The surface this antibody covers is a largely hydrophobic patch where a strand runs beside a helix, bordered by acidic side chains and by the loop that follows the helix. It belongs to a ubiquitin-like domain-containing protein from Clostridia.

Target sequence: MDQDKVIITVNFIKRNISHDLEVPLDISANELCFALFELYLPSTEESFEHYYLRTERPIALLKGDSTLREFGIRNGSIINITR

Starting antibody Fv: VH: QVQLVQSGAEVKKPGSSVKVSCKASGYTFTSSGISWVRQAPGQGLEYLGYIDAKYNFANYNEKFKGRVTITADKSTSTAYMELSSLRSEDTAVYYCARELLRGLDDDDFDVWGQGTMVTVSS VL: DVVMTQSPLSLPVTLGQPASISCRSSQSLVDGDDKGFLNWFQQRPGQSPRRLIYKVSNRDSGVPDRFSGSGSGTDFTLKISRVEAEDVGVYYCMQSLQRPHTFGQGTKLEIK

Predicted structure:
């Protein structure tokens, strides 16, 4: 195993906000989604489950219990928060 | 009582690394993040970056171009900041401070550590 | 990055007189209905910074009521109604709207 963390760019499309984050590769897609809501959208009424993480490099839809590593997320991957 | 207690002063040579610790007590460590700020002698305050203690997400000031690494250990309630490729201009007091998740409004940098002097000299 | 500009950088004050420190941001610090994500810190000689004011005007616990913050958008002010000897130190504004959080240059308050 050559890395346990990755630097990604997270775009909040509705708010036109972008953040570069170093995150663990061994968290799940659901954990990432929930964490991003908690850290950046805490006053949103509810339902992070109505949001999906769309990625680039690779192009995928992140959902479920698979880890970012299993999805092939790597340095420079882009995570788009859409609704 | 909320406290952040930092490791002791360090003297380092250029090109080496330093790792400063910040041990939290008196609150739930995972309820907030830890940020790092430095102050060169006679100078102002400069933000280095932060880590979220629950998820271990880190964000870094790009000025440091990947020389800074911030980590957290939930089991010991301790955050760490490591600065590599040290230069004489990195001589400063390094502070940790508590930083809340966005959306809470009364705990942003409300508690600071005592500071750790790092001196880089040949 | 959001640039924070303080004035004055040096502020000699006679004991018992008022003092005022200005802070300007390069972009609005307002998000939603809040007055802004602008904080004030005091650093006494030889000590760590101490938060005085958060979200423009909210005084932290244990901060004397002679300290007050005001402003909106991009222009903010810290006022001390009657300066006391213990107020000597450097005062910093900081924006907390976005990362990296950025500080003003500092205002050194001295008793003349």
């Amino acid at each position: 195993m050559d890395q346990d963390k990755v630097i990604i760019t997270v775009n909040f499309i509705k708010r036109n906000i972008s953040h570069d984050l170093e995150v663990p590769l061994d968290i799940s897609a659901n954990e990432l989604c929930f964490a991003l809501f908690e850290l950046y959208l805490p006053s949103t009424e509810e339902s992070f489950e109505h949001y999906y993480l769309r990625t680039e490099r690779p192009i995928a839809l992140l959902k479920g219990d698979s880890t970012l590593r299993e999805f092939g997320i790597r340095n420079g991957s882009i995570i788009n928060i859409t609704r | 009582q909320v406290q952040l207690v930092q490791s002791g002063a360090e003297v380092k040579k250029p090109g080496s690394s330093v790792k400063v610790s910040c041990k939290a007590s008196g609150y739930t460590f995972t309820s907030s993040g830890i940020s790092w700020v430095r102050q060169a002698p006679g100078q102002g305050l400069e933000y280095l970056g932060y880590i979220d203690a629950k998820y271990n997400f880190a964000n870094y000031n790009e000025k440091f171009k990947g020389r800074v690494t911030i980590t957290a250990d939930k089991s010991t309630s301790t955050a760490y900041m490591e600065l590599s490729s040290l230069r004489s201009e990195d001589t400063a007091v390094y502070y940790c401070a508590r930083e809340l998740l966005r959306g809470l409004d009364d705990d942003d940098f409300d508690v600071w550590g005592q500071g750790t002097m790092v001196t880089v000299s040949s | 990055d959001v640039v924070m500009t303080q004035s004055p950088l040096s502020l000699p004050v006679t004991l018992g007189q008022p003092a005022s420190i200005s802070c300007r941001s390069s972009q609005s610090l307002v998000d939603g209905d809040d007055k802004g994500f602008l904080n004030w810190f005091q650093q006494r000689p030889g000590q760590s910074p101490r938060r005085l004011i958060y979200k423009v005007s909210n005084r932290d616990s244990g901060v004397p009521d002679r300290f007050s913050g005001s402003g909106s958008g991009t222009d903010f002010t810290l006022k001390i109604s009657r300066v006391e000897a213990e107020d000597v130190g450097v005062y910093y504004c900081m924006q907390s709207l976005q990362r990296p959080h950025t500080f003003g240059q500092g205002t050194k308050l001295e008793i003349k």

All structures and effects described here are predictions from modelling, and none has been checked by experiment. Antibody residues carry H: or L: for the heavy or light chain, and target residues have no prefix. Numbering runs sequentially along each chain and follows no antibody scheme.

At the start, CDR-H2 supplies most of the interface. H:Phe57 lies between strand and helix, H:Lys54 and H:Tyr55 meet the helix, and H:Ala58 and H:Asn59 hydrogen-bond to the strand's backbone. Each mutant is built on and compared with the working design, the best one so far.

## H:F57K

H:F57K is expected to hurt badly. The phenylalanine sits among Leu21, Val23, Pro24, Ile27, Leu32, Ala35 and Leu39, whereas the lysine mutant cannot be placed reliably on the target. The likely reason is the cost of burying a charge among nonpolar side chains.

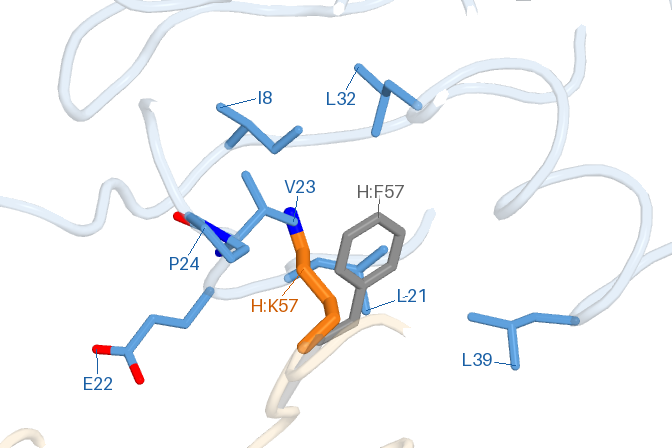
H:F57K overlaid on the earlier pose, with the old side chain gray, the new one orange and target residues, including Leu21, Val23 and Leu39, blue. Here and below, any dashes link polar atoms that lie close in one sampled model; the text goes by what most predictions agree on, which may be fewer bonds.

## H:Y50F + H:Y55L + H:F57R

The mutant H:Y50F + H:Y55L + H:F57R is far inferior by the score. Beforehand, H:Tyr50 grazes Leu39, while H:Tyr55 rests on Phe34 and Ala35 and hydrogen-bonds to Glu38. Afterwards, no dependable binding mode emerges. Arginine again brings a charge to the hydrophobic patch, a plausible cause, though the other replacements may contribute.

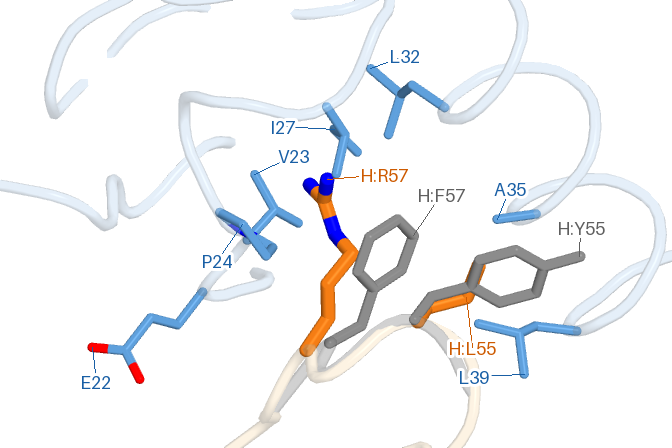
H:F57R and H:Y55L overlaid on the earlier pose, near Val23, Ile27, Ala35 and Leu39.

## H:D52E + H:G103Q + L:D33N

Together, H:D52E + H:G103Q + L:D33N are expected to hurt greatly. In the working design, H:Asp52 lies against Leu39, H:Gly103 just reaches Pro42, and L:Asp33 has no consistent partner. The mutant's position on the target is uncertain, and these modest contacts do not reveal which replacement is responsible.

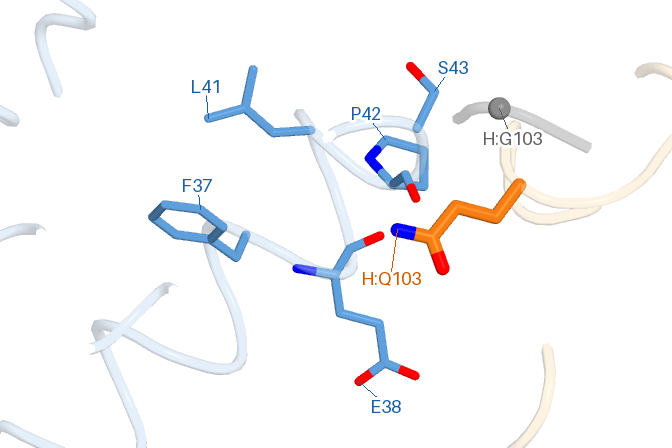
H:G103Q overlaid on the earlier pose, near Phe37, Glu38 and Pro42.

## H:K54Y + H:Y55M + H:N59S

By the score, H:K54Y + H:Y55M + H:N59S is much inferior. It removes the side chains that form a salt bridge (H:Lys54) and a hydrogen bond (H:Tyr55) with Glu38, and shortens the one that reaches the Asp20 backbone (H:Asn59). No convincing complex results, perhaps because helix and strand lose polar partners at once.

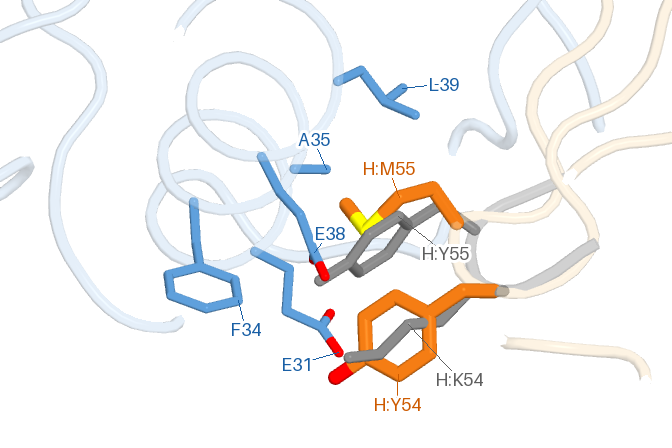
H:Y55M and H:K54Y overlaid on the earlier pose, beside Phe34, Ala35 and Glu38.

## H:D52T

H:D52T leaves the score about level. Threonine leans on Leu39 as aspartate does, although H:Tyr55 loses touch with Phe34. A negative charge thus seems dispensable here. With no gain, the starting antibody remains the working design.

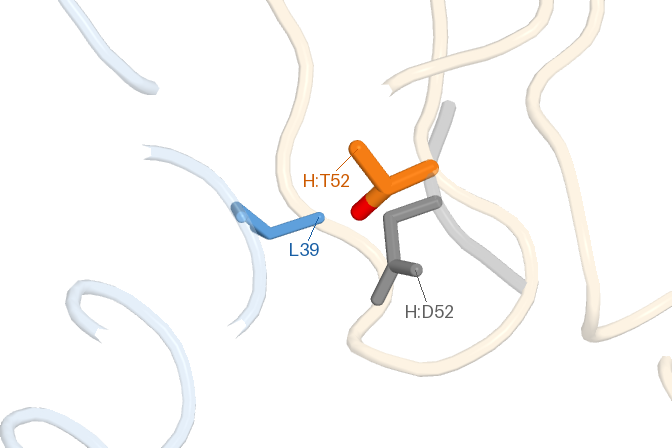
H:D52T beside Leu39.

## H:A58M

H:A58M is expected neither to help nor to hurt, and is not kept. Methionine preserves the backbone hydrogen bond with Glu22 and adds packing against Lys5 and Glu22. The antibody shifts, bringing H:Leu101 onto Tyr40 but breaking the H:Tyr60 hydrogen bond to Glu22 and the H:Tyr55 contact with Phe34. Gains and losses appear to cancel.

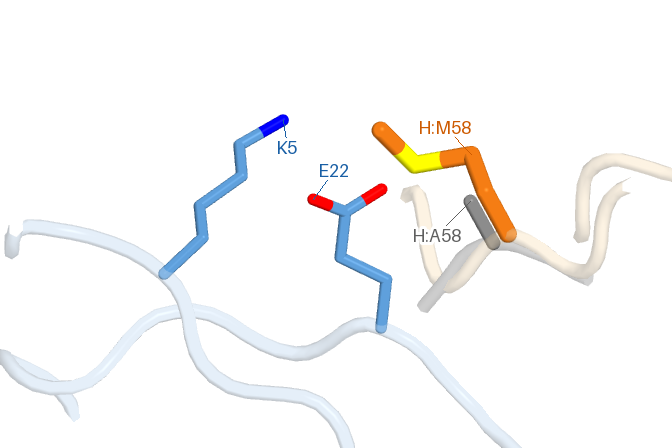
H:A58M with Lys5 and Glu22.

## H:F57I + H:G103Q + H:L104K

H:F57I + H:G103Q + H:L104K is superior by the score and becomes the working design. Isoleucine covers less of the patch than phenylalanine but keeps hydrophobic contact with Leu21, Val23 and Ile27. H:Gln103 finds no stable partner, and H:Lys104 only brushes Ser43. Nearby, H:Tyr55 gains Glu31 and H:Asn59 gains Leu21, while H:Asp52 eases off Leu39. The smaller side chain may let CDR-H2 settle differently, but no single replacement can take the credit.

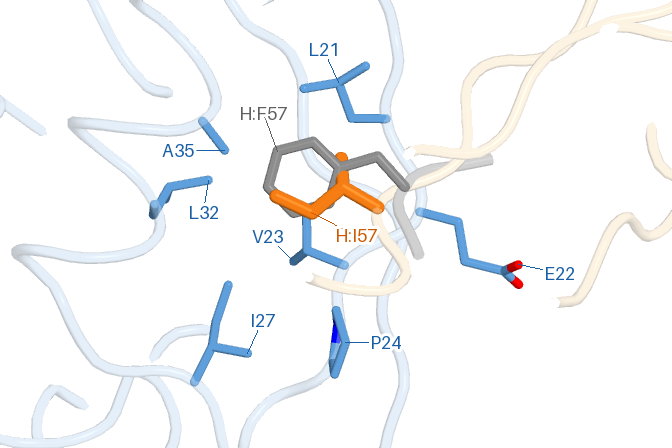
H:F57I among Leu21, Val23, Ile27 and their neighbours.

## L:D31L

With L:D31L, the score is essentially unchanged, so the aspartate stays. In this working design it only skims Arg15 and Pro42. Leucine settles against Pro42, and H:Leu101 picks up Glu38, but the extra packing apparently counts for little.

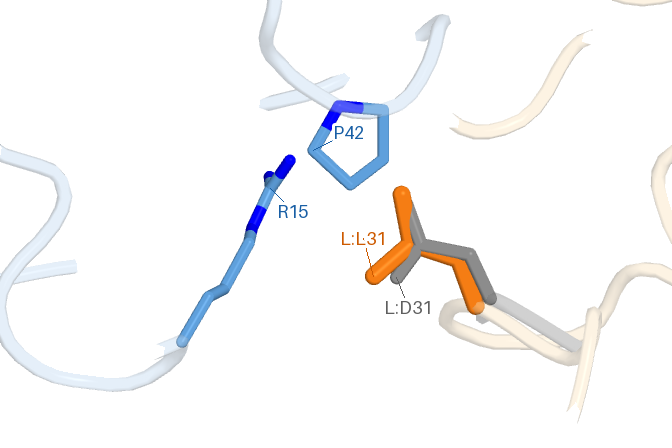
L:D31L near Arg15 and Pro42.

## H:A58I

The replacement H:A58I is expected to hurt. Isoleucine retains the backbone hydrogen bond with Glu22 and presses against that residue, while H:Tyr60 loses its own packing there. Since unbranched methionine is tolerated, albeit in an earlier background, branching close to the backbone may be what disturbs this spot.

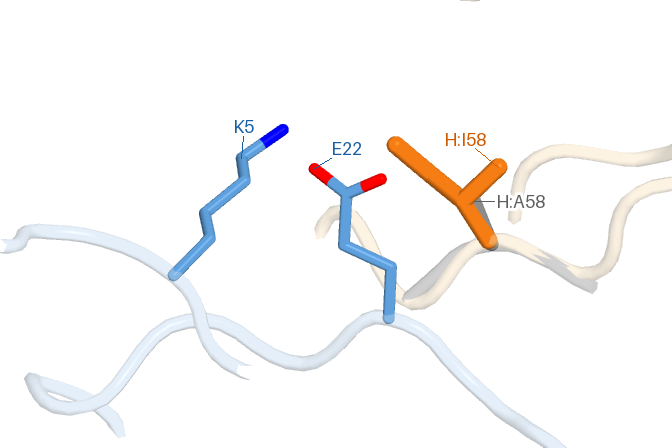
H:A58I with Lys5 and Glu22.

## H:F109V

H:F109V is expected to help, and it is carried forward. Neither phenylalanine nor valine makes lasting contact with the target. Elsewhere in CDR-H3, however, H:Leu101 now meets Glu38, and H:Arg102 gains a backbone-to-backbone hydrogen bond with Glu38 and a hydrogen bond to the Tyr40 backbone. The effect is probably indirect: a smaller residue at the loop's base may let its tip fit the end of the helix.

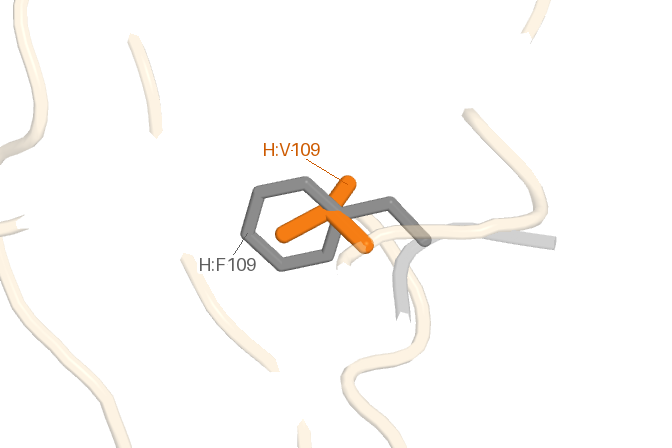
H:F109V, with no target residue close enough to draw.

## H:K54Q + H:Y55V + L:D31E

The combination H:K54Q + H:Y55V + L:D31E is far inferior by the score. H:Lys54 has no regular partner by now, and glutamine scarcely reaches Glu31. H:Tyr55 spans Glu31, Phe34 and Ala35, whereas valine meets Ile27 and Glu31. The salt bridge that L:Asp31 makes with Arg15 in this working design gives way to a faint touch on Pro42.

The antibody also moves, parting H:Ile57 from Ile27 and breaking the hydrogen bonds of H:Ala58 and H:Asn59 to the strand. That disruption may explain the size of the loss, though it cannot be traced to one replacement.

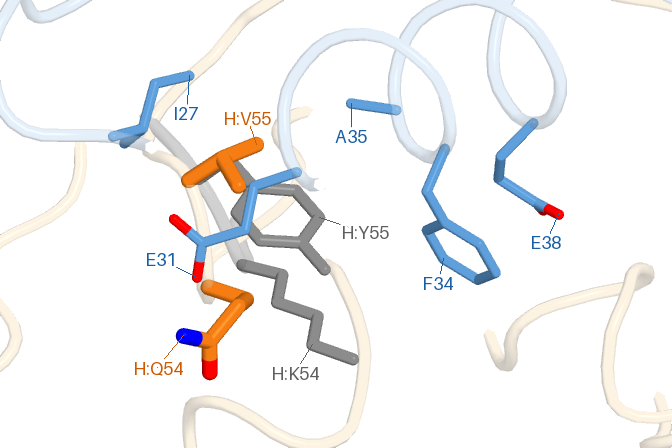
H:Y55V and H:K54Q near Ile27, Glu31, Phe34 and Ala35.

## H:A58Y + H:L101I + H:Q103W

H:A58Y + H:L101I + H:Q103W is expected to hurt severely. In the working design, H:Ala58 pairs with the Glu22 backbone and H:Leu101 touches Glu38. H:Gln103 now lies against Phe37 and Glu38, sharing a backbone hydrogen bond with the latter. The mutant has no trustworthy placement. Large rings at two sites of close backbone approach could cause crowding, but the individual effects are unresolved.

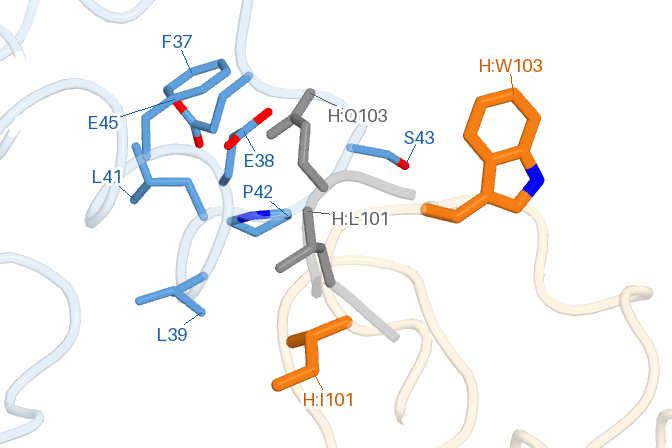
H:Q103W and H:L101I overlaid on the earlier pose, near Phe37, Glu38 and Leu41.

## H:I57T

By the score, H:I57T is greatly inferior. Isoleucine contacts Leu21, Val23 and Ile27, and with threonine the complex is no longer well defined. Threonine branches in the same way but is smaller and carries a hydroxyl, suggesting that the patch needs nonpolar bulk.

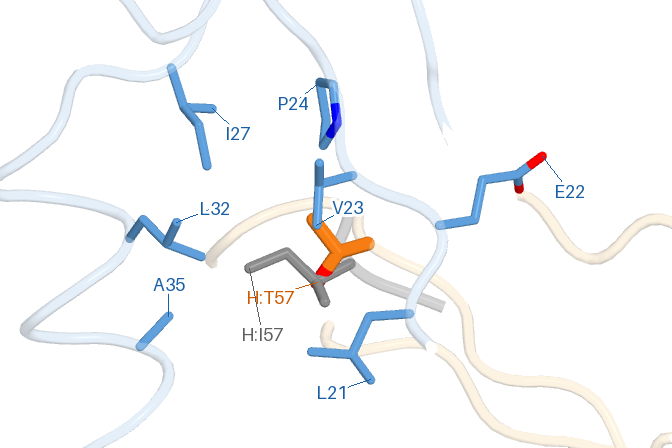
H:I57T overlaid on the earlier pose, among Leu21, Val23 and Ile27.

## H:I57K

H:I57K is expected to hurt a great deal. Isoleucine's fit against Leu21, Val23 and Ile27 gives way to no credible arrangement. Lysine has now fared poorly in two backgrounds, which supports the inference that its long hydrocarbon stem cannot make up for its charged tip.

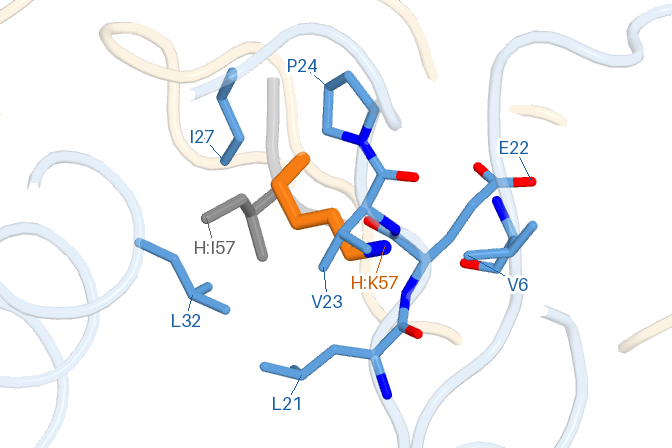
H:I57K overlaid on the earlier pose, near Val6, Leu21, Val23 and Ile27.

## H:R102K + H:Q103G + H:K104L

The mutant H:R102K + H:Q103G + H:K104L is inferior by the score. H:Arg102, despite lying near the similarly charged Arg15, covers Tyr40, Leu41 and Pro42 and bonds to the backbones of Glu38 and Tyr40. Lysine holds none of these contacts. Glycine gives up glutamine's grip on Phe37 and Glu38, and H:Asp52 ends up near the negative Glu38. The new leucine does rest on Ser43, but that seems too little to offset the combined losses.

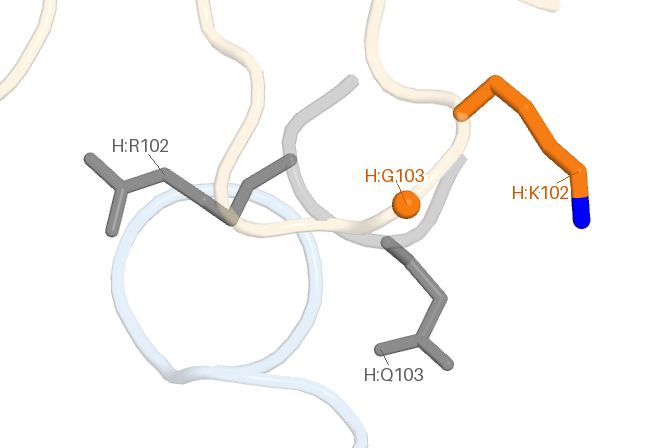
H:R102K and H:Q103G, with the old binder overlaid on the new pose and no target residue close enough to draw.

## H:I57A

H:I57A is expected to hurt sharply. Alanine removes most of the side chain that reaches Leu21, Val23 and Ile27, and the antibody's placement becomes unreliable. Because it adds neither charge nor polarity, the result suggests that this position must fill space as well as be hydrophobic.

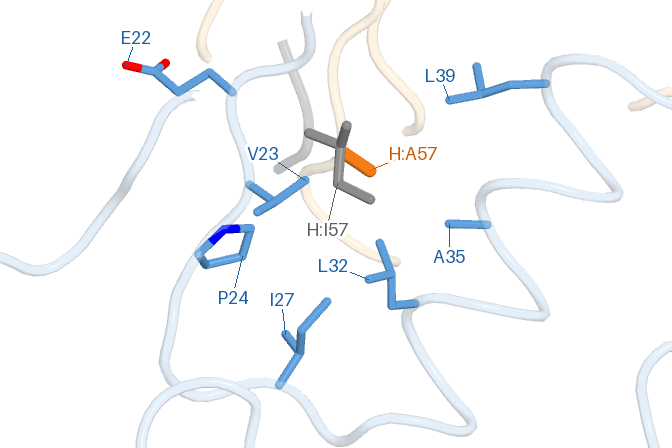
H:I57A near Val23, Pro24, Ile27 and Leu32.

## H:N59D

H:N59D makes no clear difference to the score and is not adopted. Both residues lie against Leu21. Aspartate exchanges the hydrogen bond to the Asp20 backbone for bonds to His19 and Tyr40, while H:Arg102 loses its bond to the Tyr40 backbone. It looks like an even trade.

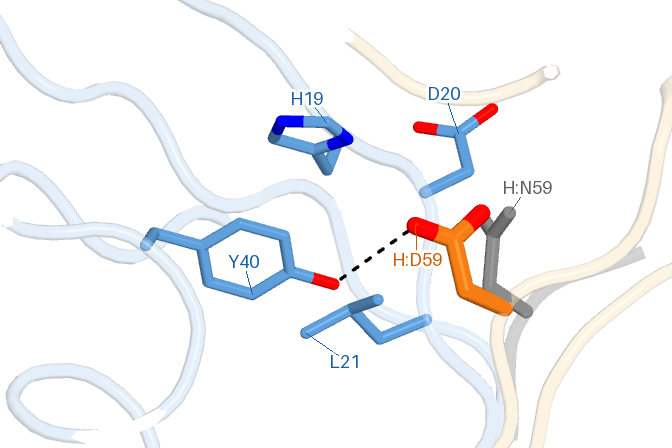
H:N59D with His19, Asp20, Leu21 and Tyr40.

## H:D52E

On its own, H:D52E is superior by the score, and it is kept. Aspartate only grazes Ala35 and Leu39, whereas glutamate, one methylene longer, packs against Leu39. Restored reach may be the benefit, but the contacts explain this only partly: H:Tyr55 trades Phe34 for Ile27, H:Ile57 loses Ile27, and H:Arg102 loses its bond to the Tyr40 backbone.

Both H:D52E and H:G103Q also belong to the far inferior mutant containing L:D33N. Either that third replacement or the different background could account for the contrast, so a poor combination does not rule out its members.

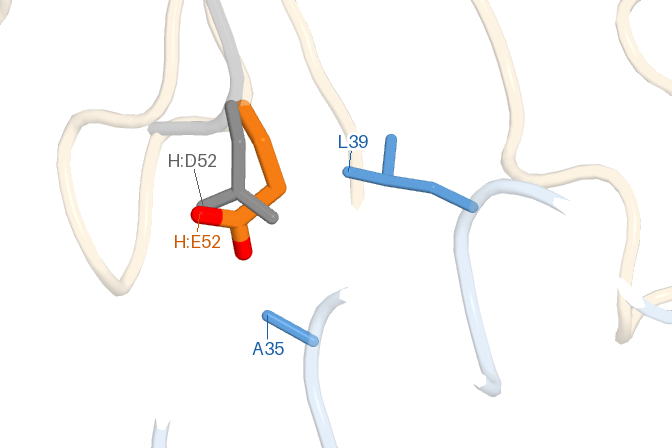
H:D52E beside Ala35 and Leu39.

## The resulting design

The best design overall carries H:D52E + H:F57I + H:G103Q + H:L104K + H:F109V. It is far superior to the start by the score, and its interface is predicted with confidence.

Final sequence: VH: QVQLVQSGAEVKKPGSSVKVSCKASGYTFTSSGISWVRQAPGQGLEYLGYIEAKYNIANYNEKFKGRVTITADKSTSTAYMELSSLRSEDTAVYYCARELLRQKDDDDVDVWGQGTMVTVSS VL: DVVMTQSPLSLPVTLGQPASISCRSSQSLVDGDDKGFLNWFQQRPGQSPRRLIYKVSNRDSGVPDRFSGSGSGTDFTLKISRVEAEDVGVYYCMQSLQRPHTFGQGTKLEIK

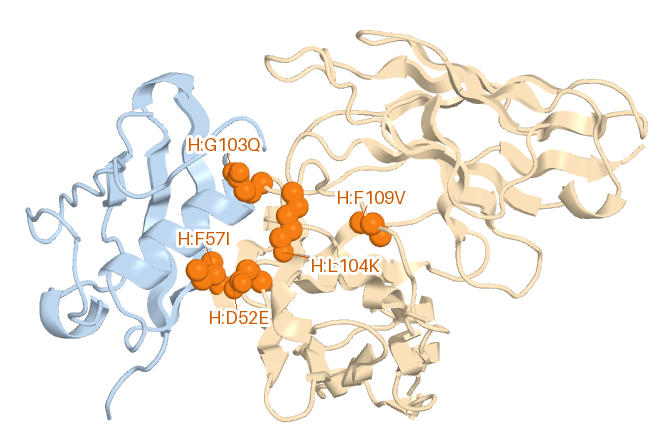
The whole final complex, with the target pale blue, the binder pale orange and side chains that differ from the start as orange spheres.

## What the target wants

Most clearly, the predictions favor a sizeable hydrophobic side chain at H:57, facing Leu21 and Val23. Isoleucine and phenylalanine both serve, while lysine, threonine and alanine are each expected to hurt greatly. Around this anchor, H:Tyr55 covers Ile27, Glu31 and Ala35, and H:Tyr50 and the long side chain of H:Glu52 meet Leu39. The tyrosines are replaced only in combinations, so their individual worth is less certain.

Along the strand, the favored design hydrogen-bonds to Glu22 through the H:Ala58 backbone and H:Tyr60, and holds Asp20 through H:Asn59 and a salt bridge from H:Lys65. Alanine suffices at H:58, where isoleucine is best avoided, and either asparagine or aspartate suits H:59.

At the end of the helix, the predictions favor a CDR-H3 that combines packing with backbone hydrogen bonds. H:Leu101 touches Glu38, H:Arg102 lies along Tyr40 to Pro42, and H:Gln103 rests on Phe37 and Glu38 while bonding to the backbones of Glu38, Leu41 and Glu45. Valine at H:109 appears to support this arrangement from outside the interface. Extra packing at L:31 offers little, and combinations that strip the CDR-H3 tip or load it and H:58 with large rings are expected to hurt.